The target is 7,8-dihydroneopterin aldolase from Sphingobacteriaceae, an enzyme of folate biosynthesis. The sequence used here may cover only one domain of it. Its binding site combines residues from helices, strands and loops, and mixes hydrophobic side chains with charged ones. The binder is an antibody Fv, made of a heavy and a light variable domain.

Target sequence: MGSFKQKIALTNARFFAFHGYYPEEQILGNEFFVDISCTLTDFIKTDDTLTDTLNYESLYKVAKDEMAVPKKLLETVVGNILQRIQRDFPAIDEIDVTLKKNNPPFGGDITQATVSLHWKKDDSRHK

Starting design: VH: QVQLVQSGAEVKKPGSSVKVSCKASGYDIEEYSISWVRQAPGQGLEYLGIILVSKNRTNYNEKFKGRVTITADKSTSTAYMELSSLRSEDTAVYYCARFLVRGEDDEGGFDVWGQGTMVTVSS VL: DVVMTQSPLSLPVTLGQPASISCRSSQSVVNDIGVILLYWFQQRPGQSPRRLIYEASNRASGVPDRFSGSGSGTDFTLKISRVEAEDVGVYYCMQLLFQPITFGQGTKLEIK

Modelled complex:
Amino acid sequence: MGSFKQKIALTNARFFAFHGYYPEEQILGNEFFVDISCTLTDFIKTDDTLTDTLNYESLYKVAKDEMAVPKKLLETVVGNILQRIQRDFPAIDEIDVTLKKNNPPFGGDITQATVSLHWKKDDSRHK
Amino acid sequence: QVQLVQSGAEVKKPGSSVKVSCKASGYDIEEYSISWVRQAPGQGLEYLGIILVSKNRTNYNEKFKGRVTITADKSTSTAYMELSSLRSEDTAVYYCARFLVRGEDDEGGFDVWGQGTMVTVSS
Amino acid sequence: DVVMTQSPLSLPVTLGQPASISCRSSQSVVNDIGVILLYWFQQRPGQSPRRLIYEASNRASGVPDRFSGSGSGTDFTLKISRVEAEDVGVYYCMQLLFQPITFGQGTKLEIK
């Protein structure tokens, strides 16, 4: 018998937010996109009910809350999103978070800057 | 010496527009942002918006979005603030202020202010 | 919007005595690397505002050392160790972390 992997993802969630290293970035704002991907191994939903479990609306709320408080470092935003998902949804085995910043005003002629963080639960199985 | 010199006082009728100028001297206007702040008689300070001159990028206080426009002319080192659909509540002194750019030890704030421009809106 | 609340709103002080002004923000104004985005301005009668303190505790250039700022998180204080006649005016705190930028109501310092 095979095993199942379930992925629940938020792709290109758009925010206008005020993260940035330079003071003017935190005043002017930038367009951002957030990707979140969560993987659960051997999980199958067997009832048709909406609960306080993981769904794309839960992922959006995490992103929205973390995008609302300006940070200098995009790595901080990504880390906070990931940690909150870990805390709120302990059944998740793997998390990918990507924050994309469009048209940054400083640092060169750049169309998009990207920061990502990947987490995977320890591969060693307890027996 | 770094200076911001604003245009003179204006008297306007309700429903009209006003455009206040802010001429910068003693520094390169493209290296800083310029912000606008107003003060109604006997009242506190209220932020209107900012322009990053080098990139022509703006952000406005949502309270004034749709009525305020901030622009700059690099060739004359002058920023402008235009407020439309004037009401009596818009009677105030309007200040421009320079926003510090990276390269200093501080994290911004308005380090140099213009002298202010009184705008009176009366019928 | 982040509300900046100053106290007192009116502060009569005897020449040579200390003065203290409080500012409280409705949210923390400390960013993710520990920088406190809290600023103090002085507006003398008939003049434009002048930056006194940046990042809660650092005096701006040309500001006398009798002015000092302190605090973190949501509670901040501006102190004048020995008030002089030239210190008459209105003092404002400002936060720079959240849009829109917001100021306190002002504290009017007077010599009694």

Antibody residues carry the prefix H: or L: for the heavy or light chain, and residues without a prefix belong to the target. Numbering runs sequentially along each chain and follows no antibody scheme. Every structure and every effect on binding described here comes from computation, with nothing measured in the lab.

In the starting model, both chains gather around the helical stretch from Pro23 to Leu28. The light chain also reaches Phe18 and the segment from Val69 to Leu73, while CDR-H2 hydrogen-bonds to Gly29, Asn30 and Asn103. Each step makes one or two substitutions in the parent, meaning the best design so far, and is judged against it.

Step 1 makes the substitution L:I33Y in CDR-L1, which is expected to reduce affinity. In the parent, L:Ile33 rests against Lys72 and Leu73. The tyrosine variant yields no reliable model of the complex, so its contacts are unknown. A long aromatic side chain may fit poorly where a compact aliphatic one lies against the target, and the isoleucine stays.

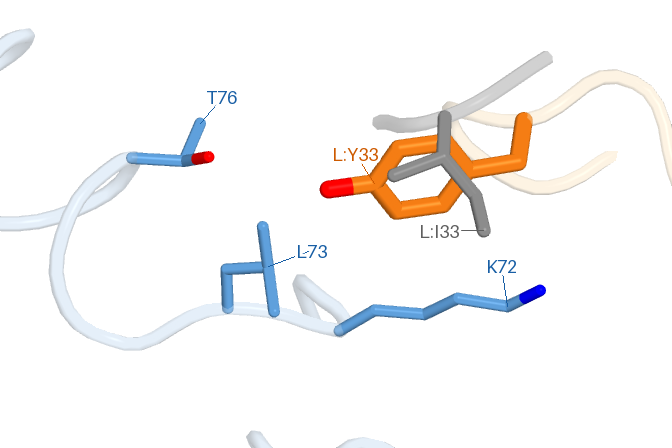
L:I33Y beside Lys72, Leu73 and Thr76, with the old side chain in gray, the new one in orange and target residues in blue. Throughout, dashed lines are the polar contacts of just the one model drawn; the discussion ignores those that don't recur across predictions.

In step 2, H:F99I in CDR-H3 leaves predicted affinity about where it was. The phenylalanine ring lies across Pro23, Glu24 and Ile27, whereas isoleucine only grazes Ile27. Elsewhere, L:Asn31 loses its contact with Lys72. Since the design fares no differently, the ring's broad reach seems to contribute less than its appearance suggests. The parent is kept.

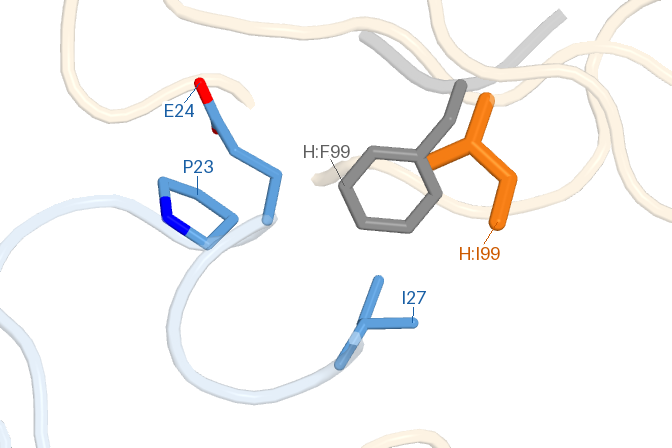
H:F99I with the target's Pro23, Glu24 and Ile27.

Step 3 tries H:I50F in CDR-H2, and it is predicted to destabilize the complex severely. H:Ile50 sits against Ile27, one branched hydrophobic side chain meeting another. With phenylalanine there, the antibody cannot be placed on the target with confidence. Residues from both chains already surround Ile27, so a plausible reading is that there is no room for a rigid ring. The substitution is dropped.

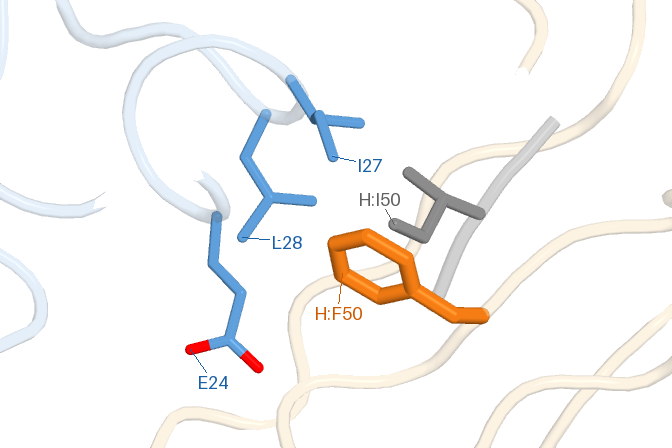
H:I50F near Glu24, Ile27 and Leu28.

Step 4 pairs H:I50R with L:F98L in CDR-L3. Together they are expected to reduce affinity sharply. In the parent, H:Ile50 meets Ile27 and L:Phe98 covers Val69 and Pro70, but the variant's position is too uncertain to say what replaces those contacts. Arginine would bring a charge to a hydrophobic spot, and leucine would offer less surface than the ring. Either could be costly, and neither is carried forward.

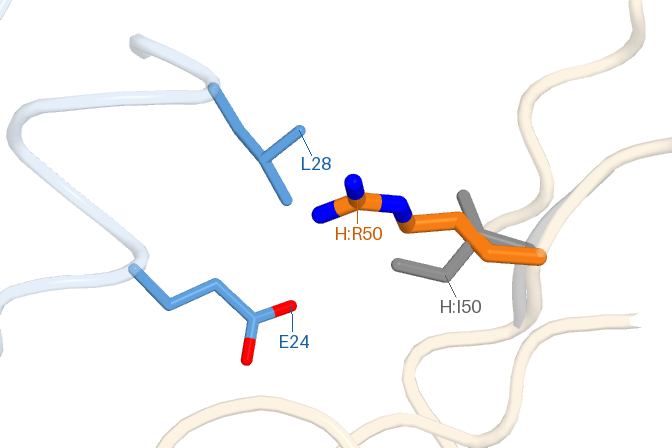
H:I50R with Glu24 and Leu28, the old binder overlaid on the new pose.

Step 5 combines H:R57T in CDR-H2 with H:L100N in CDR-H3, a pair predicted to destabilize the complex. H:Arg57 hydrogen-bonds to Asn30 and to the backbone of Gly29 and Asn103, while H:Leu100 only brushes Glu24. No dependable structure emerges for the variant. Threonine may be too short to reach the arginine's partners, although this step cannot separate the two substitutions. The parent stands.

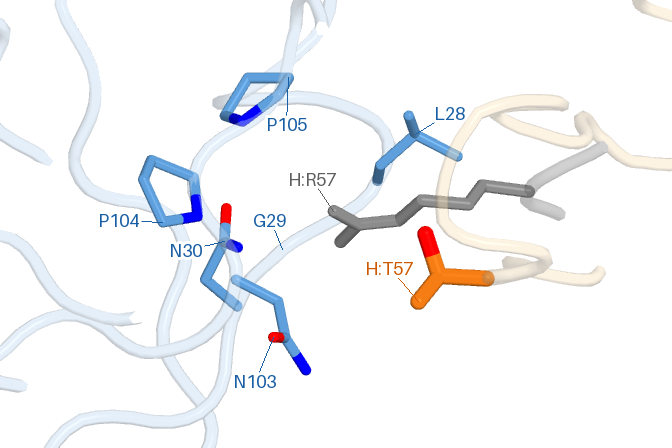
H:R57T among Leu28, Gly29, Asn30 and the stretch from Asn103 to Pro105.

Step 6 introduces L:L97F in CDR-L3, which is expected to enhance affinity greatly. Leucine makes only glancing contact with Gln26 and Pro70, but phenylalanine settles against Val69 and Pro70. Aromatic rings pack well against proline, and valine extends the nonpolar surface, so better coverage of this loop is the likely source of the gain. It comes even though H:Phe99 lets go of Pro23 and Glu24, and L:Asn31 of Lys72, the same contacts that looked dispensable in step 2. This variant becomes the parent.

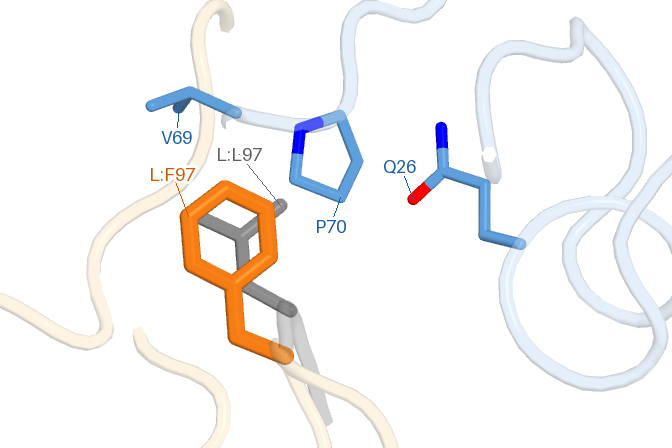
L:L97F with Gln26, Val69 and Pro70.

With H:L100K in step 7, the predicted stability of the complex is essentially unchanged. The leucine is at the very edge of contact with Glu24, and the lysine finds no lasting partner on the target. One might hope for a salt bridge to the glutamate, but a nearby opposite charge does not guarantee one, especially for a flexible side chain that water can solvate. H:Leu100 is retained.

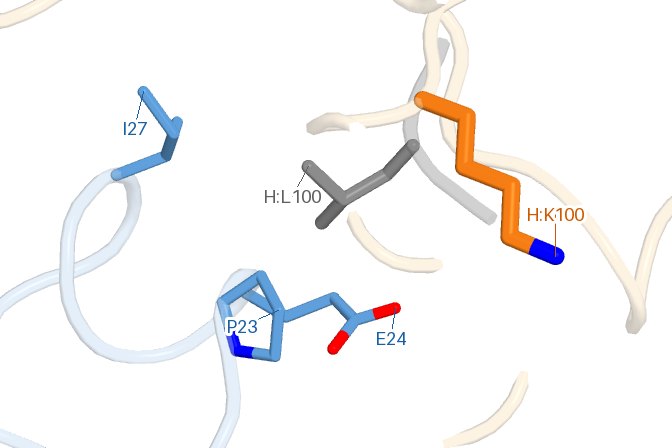
H:L100K shown with Pro23, Glu24 and Ile27.

Step 8 places H:S33L in CDR-H1, and this is predicted to stabilize the complex. Serine has no persistent contact with the target, while leucine just reaches Ile27 and Leu28. Elsewhere, L:Phe98 gains contact with Val69 and L:Gln99 stops packing against Ile27. The hydrogen bonds from H:Arg57 to the Asn103 backbone and from H:Asn59 to the Leu28 backbone are also lost. Extra nonpolar surface beside the hydrophobic helix residues may be what helps, though such light contact is an incomplete explanation. The new parent carries both H:S33L and L:L97F.

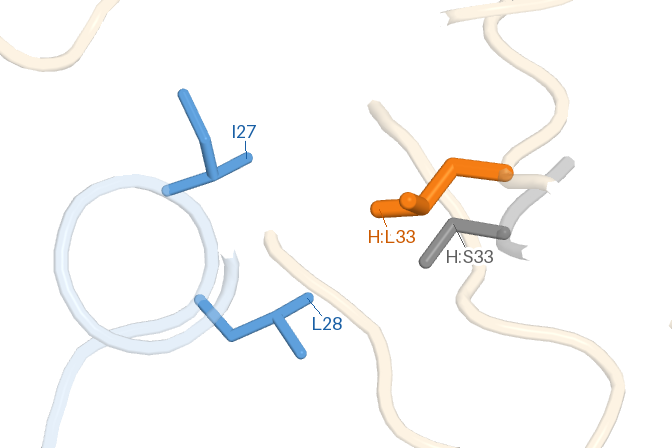
H:S33L next to Ile27 and Leu28.

Step 9, L:N31D in CDR-L1, is expected to have little effect on affinity. The asparagine has no stable contact in this parent, and aspartate only skims Lys72. A negative charge suits the neighborhood of a lysine in principle, but no salt bridge appears in the model. The parent does not change.

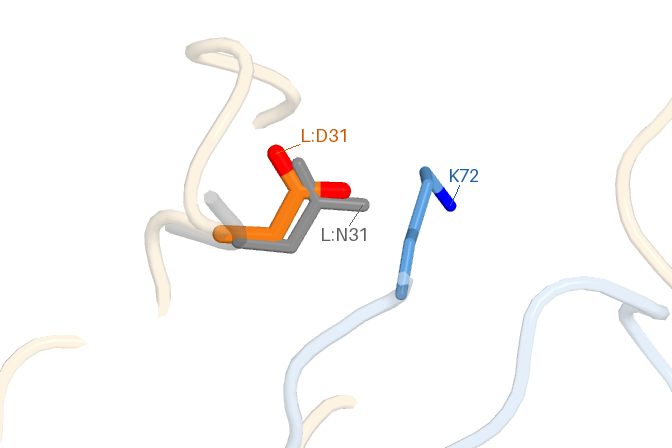
L:N31D and the target's Lys72.

Step 10 makes H:N59I in CDR-H2 together with L:F98I, and the pair is predicted to destabilize the complex strongly. H:Asn59 touches Leu28, and isoleucine there adds Phe16 and Phe18. On the light chain, L:Phe98 spans Val69 and Pro70, whereas isoleucine holds only Pro70. Thinner coverage of that loop may outweigh the new heavy-chain packing, but this step alone cannot assign the cost. Both substitutions are set aside.

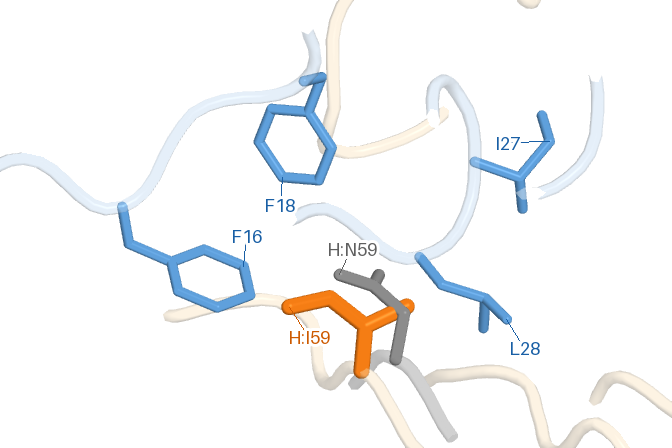
H:N59I with Phe16, Phe18, Ile27 and Leu28.

In step 11, H:N59F on its own makes no appreciable difference to predicted affinity. Like isoleucine, phenylalanine keeps the Leu28 contact and extends to Phe16 and Phe18. The position evidently has room for a large hydrophobic group without rewarding it. That points toward L:F98I as the problem in step 10, though isoleucine at H:59 could have a cost of its own. The parent keeps its asparagine.

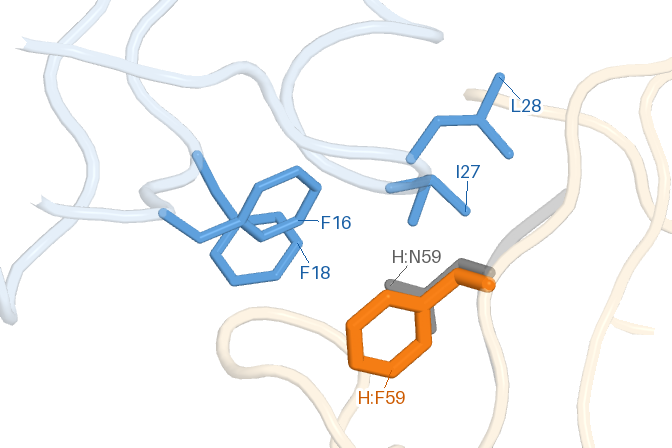
H:N59F beside Phe16, Phe18, Ile27 and Leu28.

Step 12 changes two CDR-L3 residues with L:Q99R and L:I101V, which together are expected to reduce affinity substantially. L:Gln99 lies against Phe18 and hydrogen-bonds to the backbone of Ile27. Arginine keeps those interactions, adds packing against Ile27 and bonds to the Gln26 backbone. Neither isoleucine nor valine at L:101 holds a steady contact. Elsewhere, H:Leu33 closes in on Leu28 and H:Arg57 regains its bond to the Asn103 backbone. These added contacts do not explain the loss, and the parent stays.

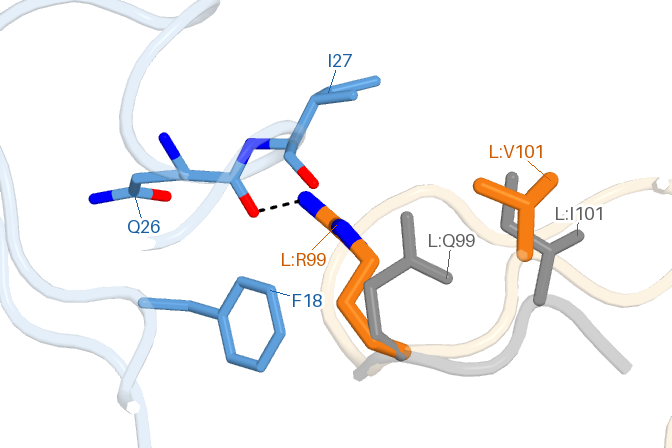
L:Q99R and L:I101V with Phe18, Gln26 and Ile27.

Step 13 takes L:Q99R alone, and it too is predicted to destabilize the complex severely. The arginine is therefore enough to do the damage without L:I101V. It again lies against Phe18 and Ile27 and bonds to the backbone of Gln26 and Ile27. H:Leu33 gains contact with Glu24 and Leu28, and H:Arg57 bonds to Asn30, while L:Phe98 loses Val69. One possible explanation is that partly burying a charge between Phe18 and Ile27 costs more than the hydrogen bonds return, a price that neutral glutamine avoids. L:Gln99 is kept.

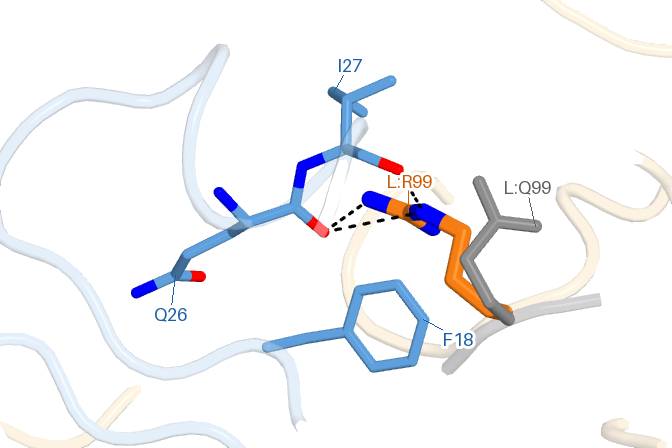
L:Q99R near Phe18, Gln26 and Ile27.

Step 14 tests H:N59Y, and the complex is predicted to be about as stable as before. Tyrosine reaches Phe16 and Phe18 in addition to the asparagine's partner, Leu28, just as phenylalanine does. With or without a hydroxyl group, a ring on this aromatic patch brings no clear benefit, so the parent is unchanged.

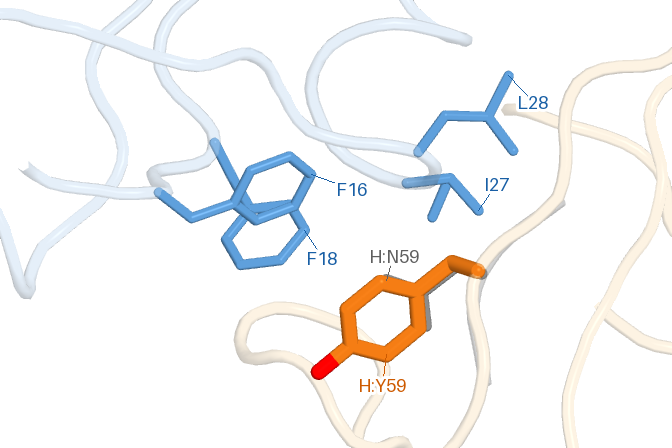
H:N59Y among Phe16, Phe18, Ile27 and Leu28.

Step 15 joins L:N31D with L:L96S in CDR-L3, a combination expected to enhance affinity. Aspartate again makes faint contact with Lys72 where asparagine has none. L:Leu96 presses against Ile27, and the smaller serine scarcely reaches it. Because L:N31D alone is neutral in the same parent, the gain probably comes from L:L96S or from the two acting together. The contacts offer no clear reason, though a smaller residue might ease crowding around Ile27 or let CDR-L3 sit more comfortably. Both substitutions pass into the new parent.

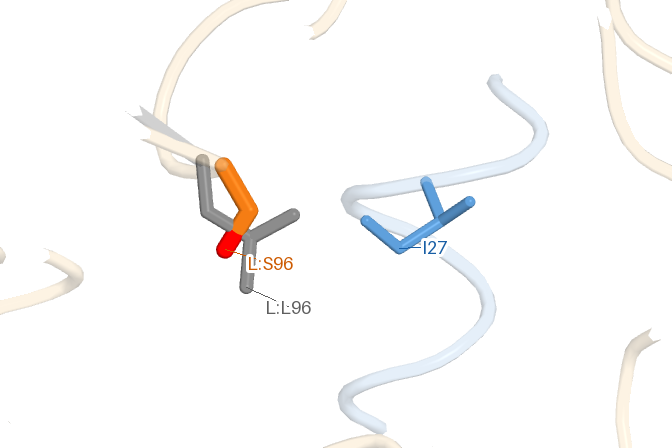
L:L96S and the target's Ile27.

In step 16, H:R57Q is expected to leave affinity much the same. Arginine and glutamine both rest on Leu28 and hydrogen-bond to the backbone of Gly29. This suggests that the position needs reach and a hydrogen-bonding group more than a positive charge, which would also fit the result with the shorter threonine in the step 5 pair. The arginine remains.

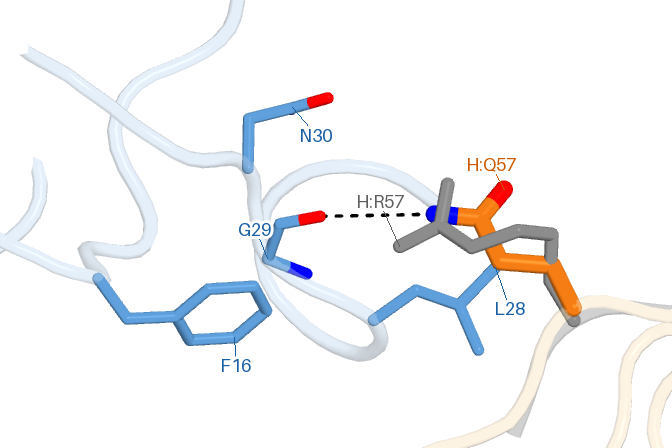
H:R57Q with Phe16, Leu28, Gly29 and Asn30.

Step 17 makes L:F97W, which is predicted to destabilize the complex greatly. Phenylalanine covers Val69 and Pro70, while tryptophan lies against Gln26 and Pro70. Its neighbor L:Phe98 also loses Val69, although L:Gln99 gains packing against Ile27. Taken with step 6, this suggests a narrow size preference: leucine hardly engages the loop, phenylalanine fits it, and tryptophan shifts CDR-L3 away from Val69. The parent keeps L:Phe97.

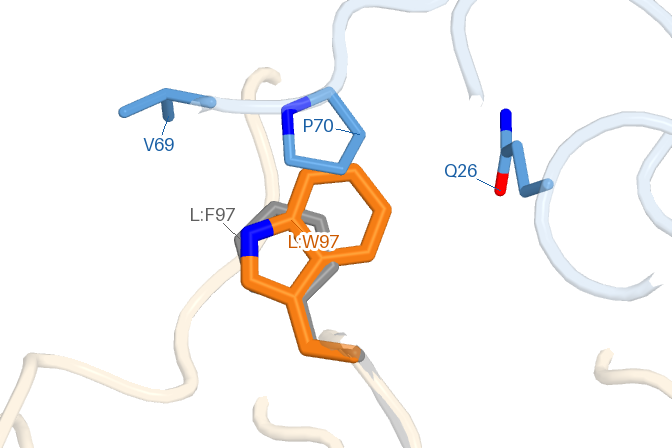
L:F97W beside Gln26, Val69 and Pro70.

The best design overall is the one from step 15, carrying H:S33L, L:N31D, L:L96S and L:L97F. Its predicted affinity is far better than that of the start, and its interface is modelled with confidence.

Final design: VH: QVQLVQSGAEVKKPGSSVKVSCKASGYDIEEYLISWVRQAPGQGLEYLGIILVSKNRTNYNEKFKGRVTITADKSTSTAYMELSSLRSEDTAVYYCARFLVRGEDDEGGFDVWGQGTMVTVSS VL: DVVMTQSPLSLPVTLGQPASISCRSSQSVVDDIGVILLYWFQQRPGQSPRRLIYEASNRASGVPDRFSGSGSGTDFTLKISRVEAEDVGVYYCMQSFFQPITFGQGTKLEIK

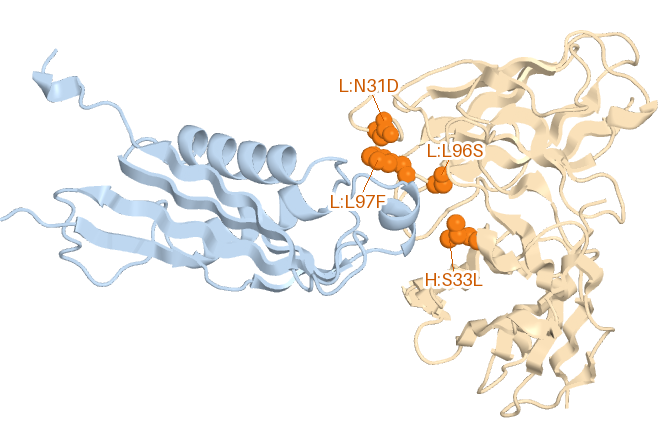
The whole final complex, with the target in pale blue, the binder in pale orange and the side chains that differ from the start as orange spheres.

The predictions favor a binder that covers two hydrophobic patches on this target with side chains of well-matched size. At Val69 and Pro70, they favor phenylalanine at both L:97 and L:98, although the evidence for L:98 comes only from paired substitutions. At Ile27 and Leu28, they favor aliphatic residues such as H:Leu33 and H:Ile50, supported in the final model by H:Leu52 and H:Phe99, with H:Val101 nearby on Pro23. A small serine at L:96, in company with L:Asp31, is preferred to leucine.

Around these patches, polar side chains hold the target's backbone: L:Gln99 at Ile27, arginine or glutamine at H:57 at Gly29, and L:Asp32 at Lys72, where the compact L:Ile33 also packs. The predictions argue against arginine at L:99 and against oversized rings, namely phenylalanine at H:50, tyrosine at L:33 and tryptophan at L:97. They are indifferent to aromatic residues at H:59 and to lysine at H:100. On this surface, they reward the fit and chemistry of a side chain more consistently than the extent of its contacts.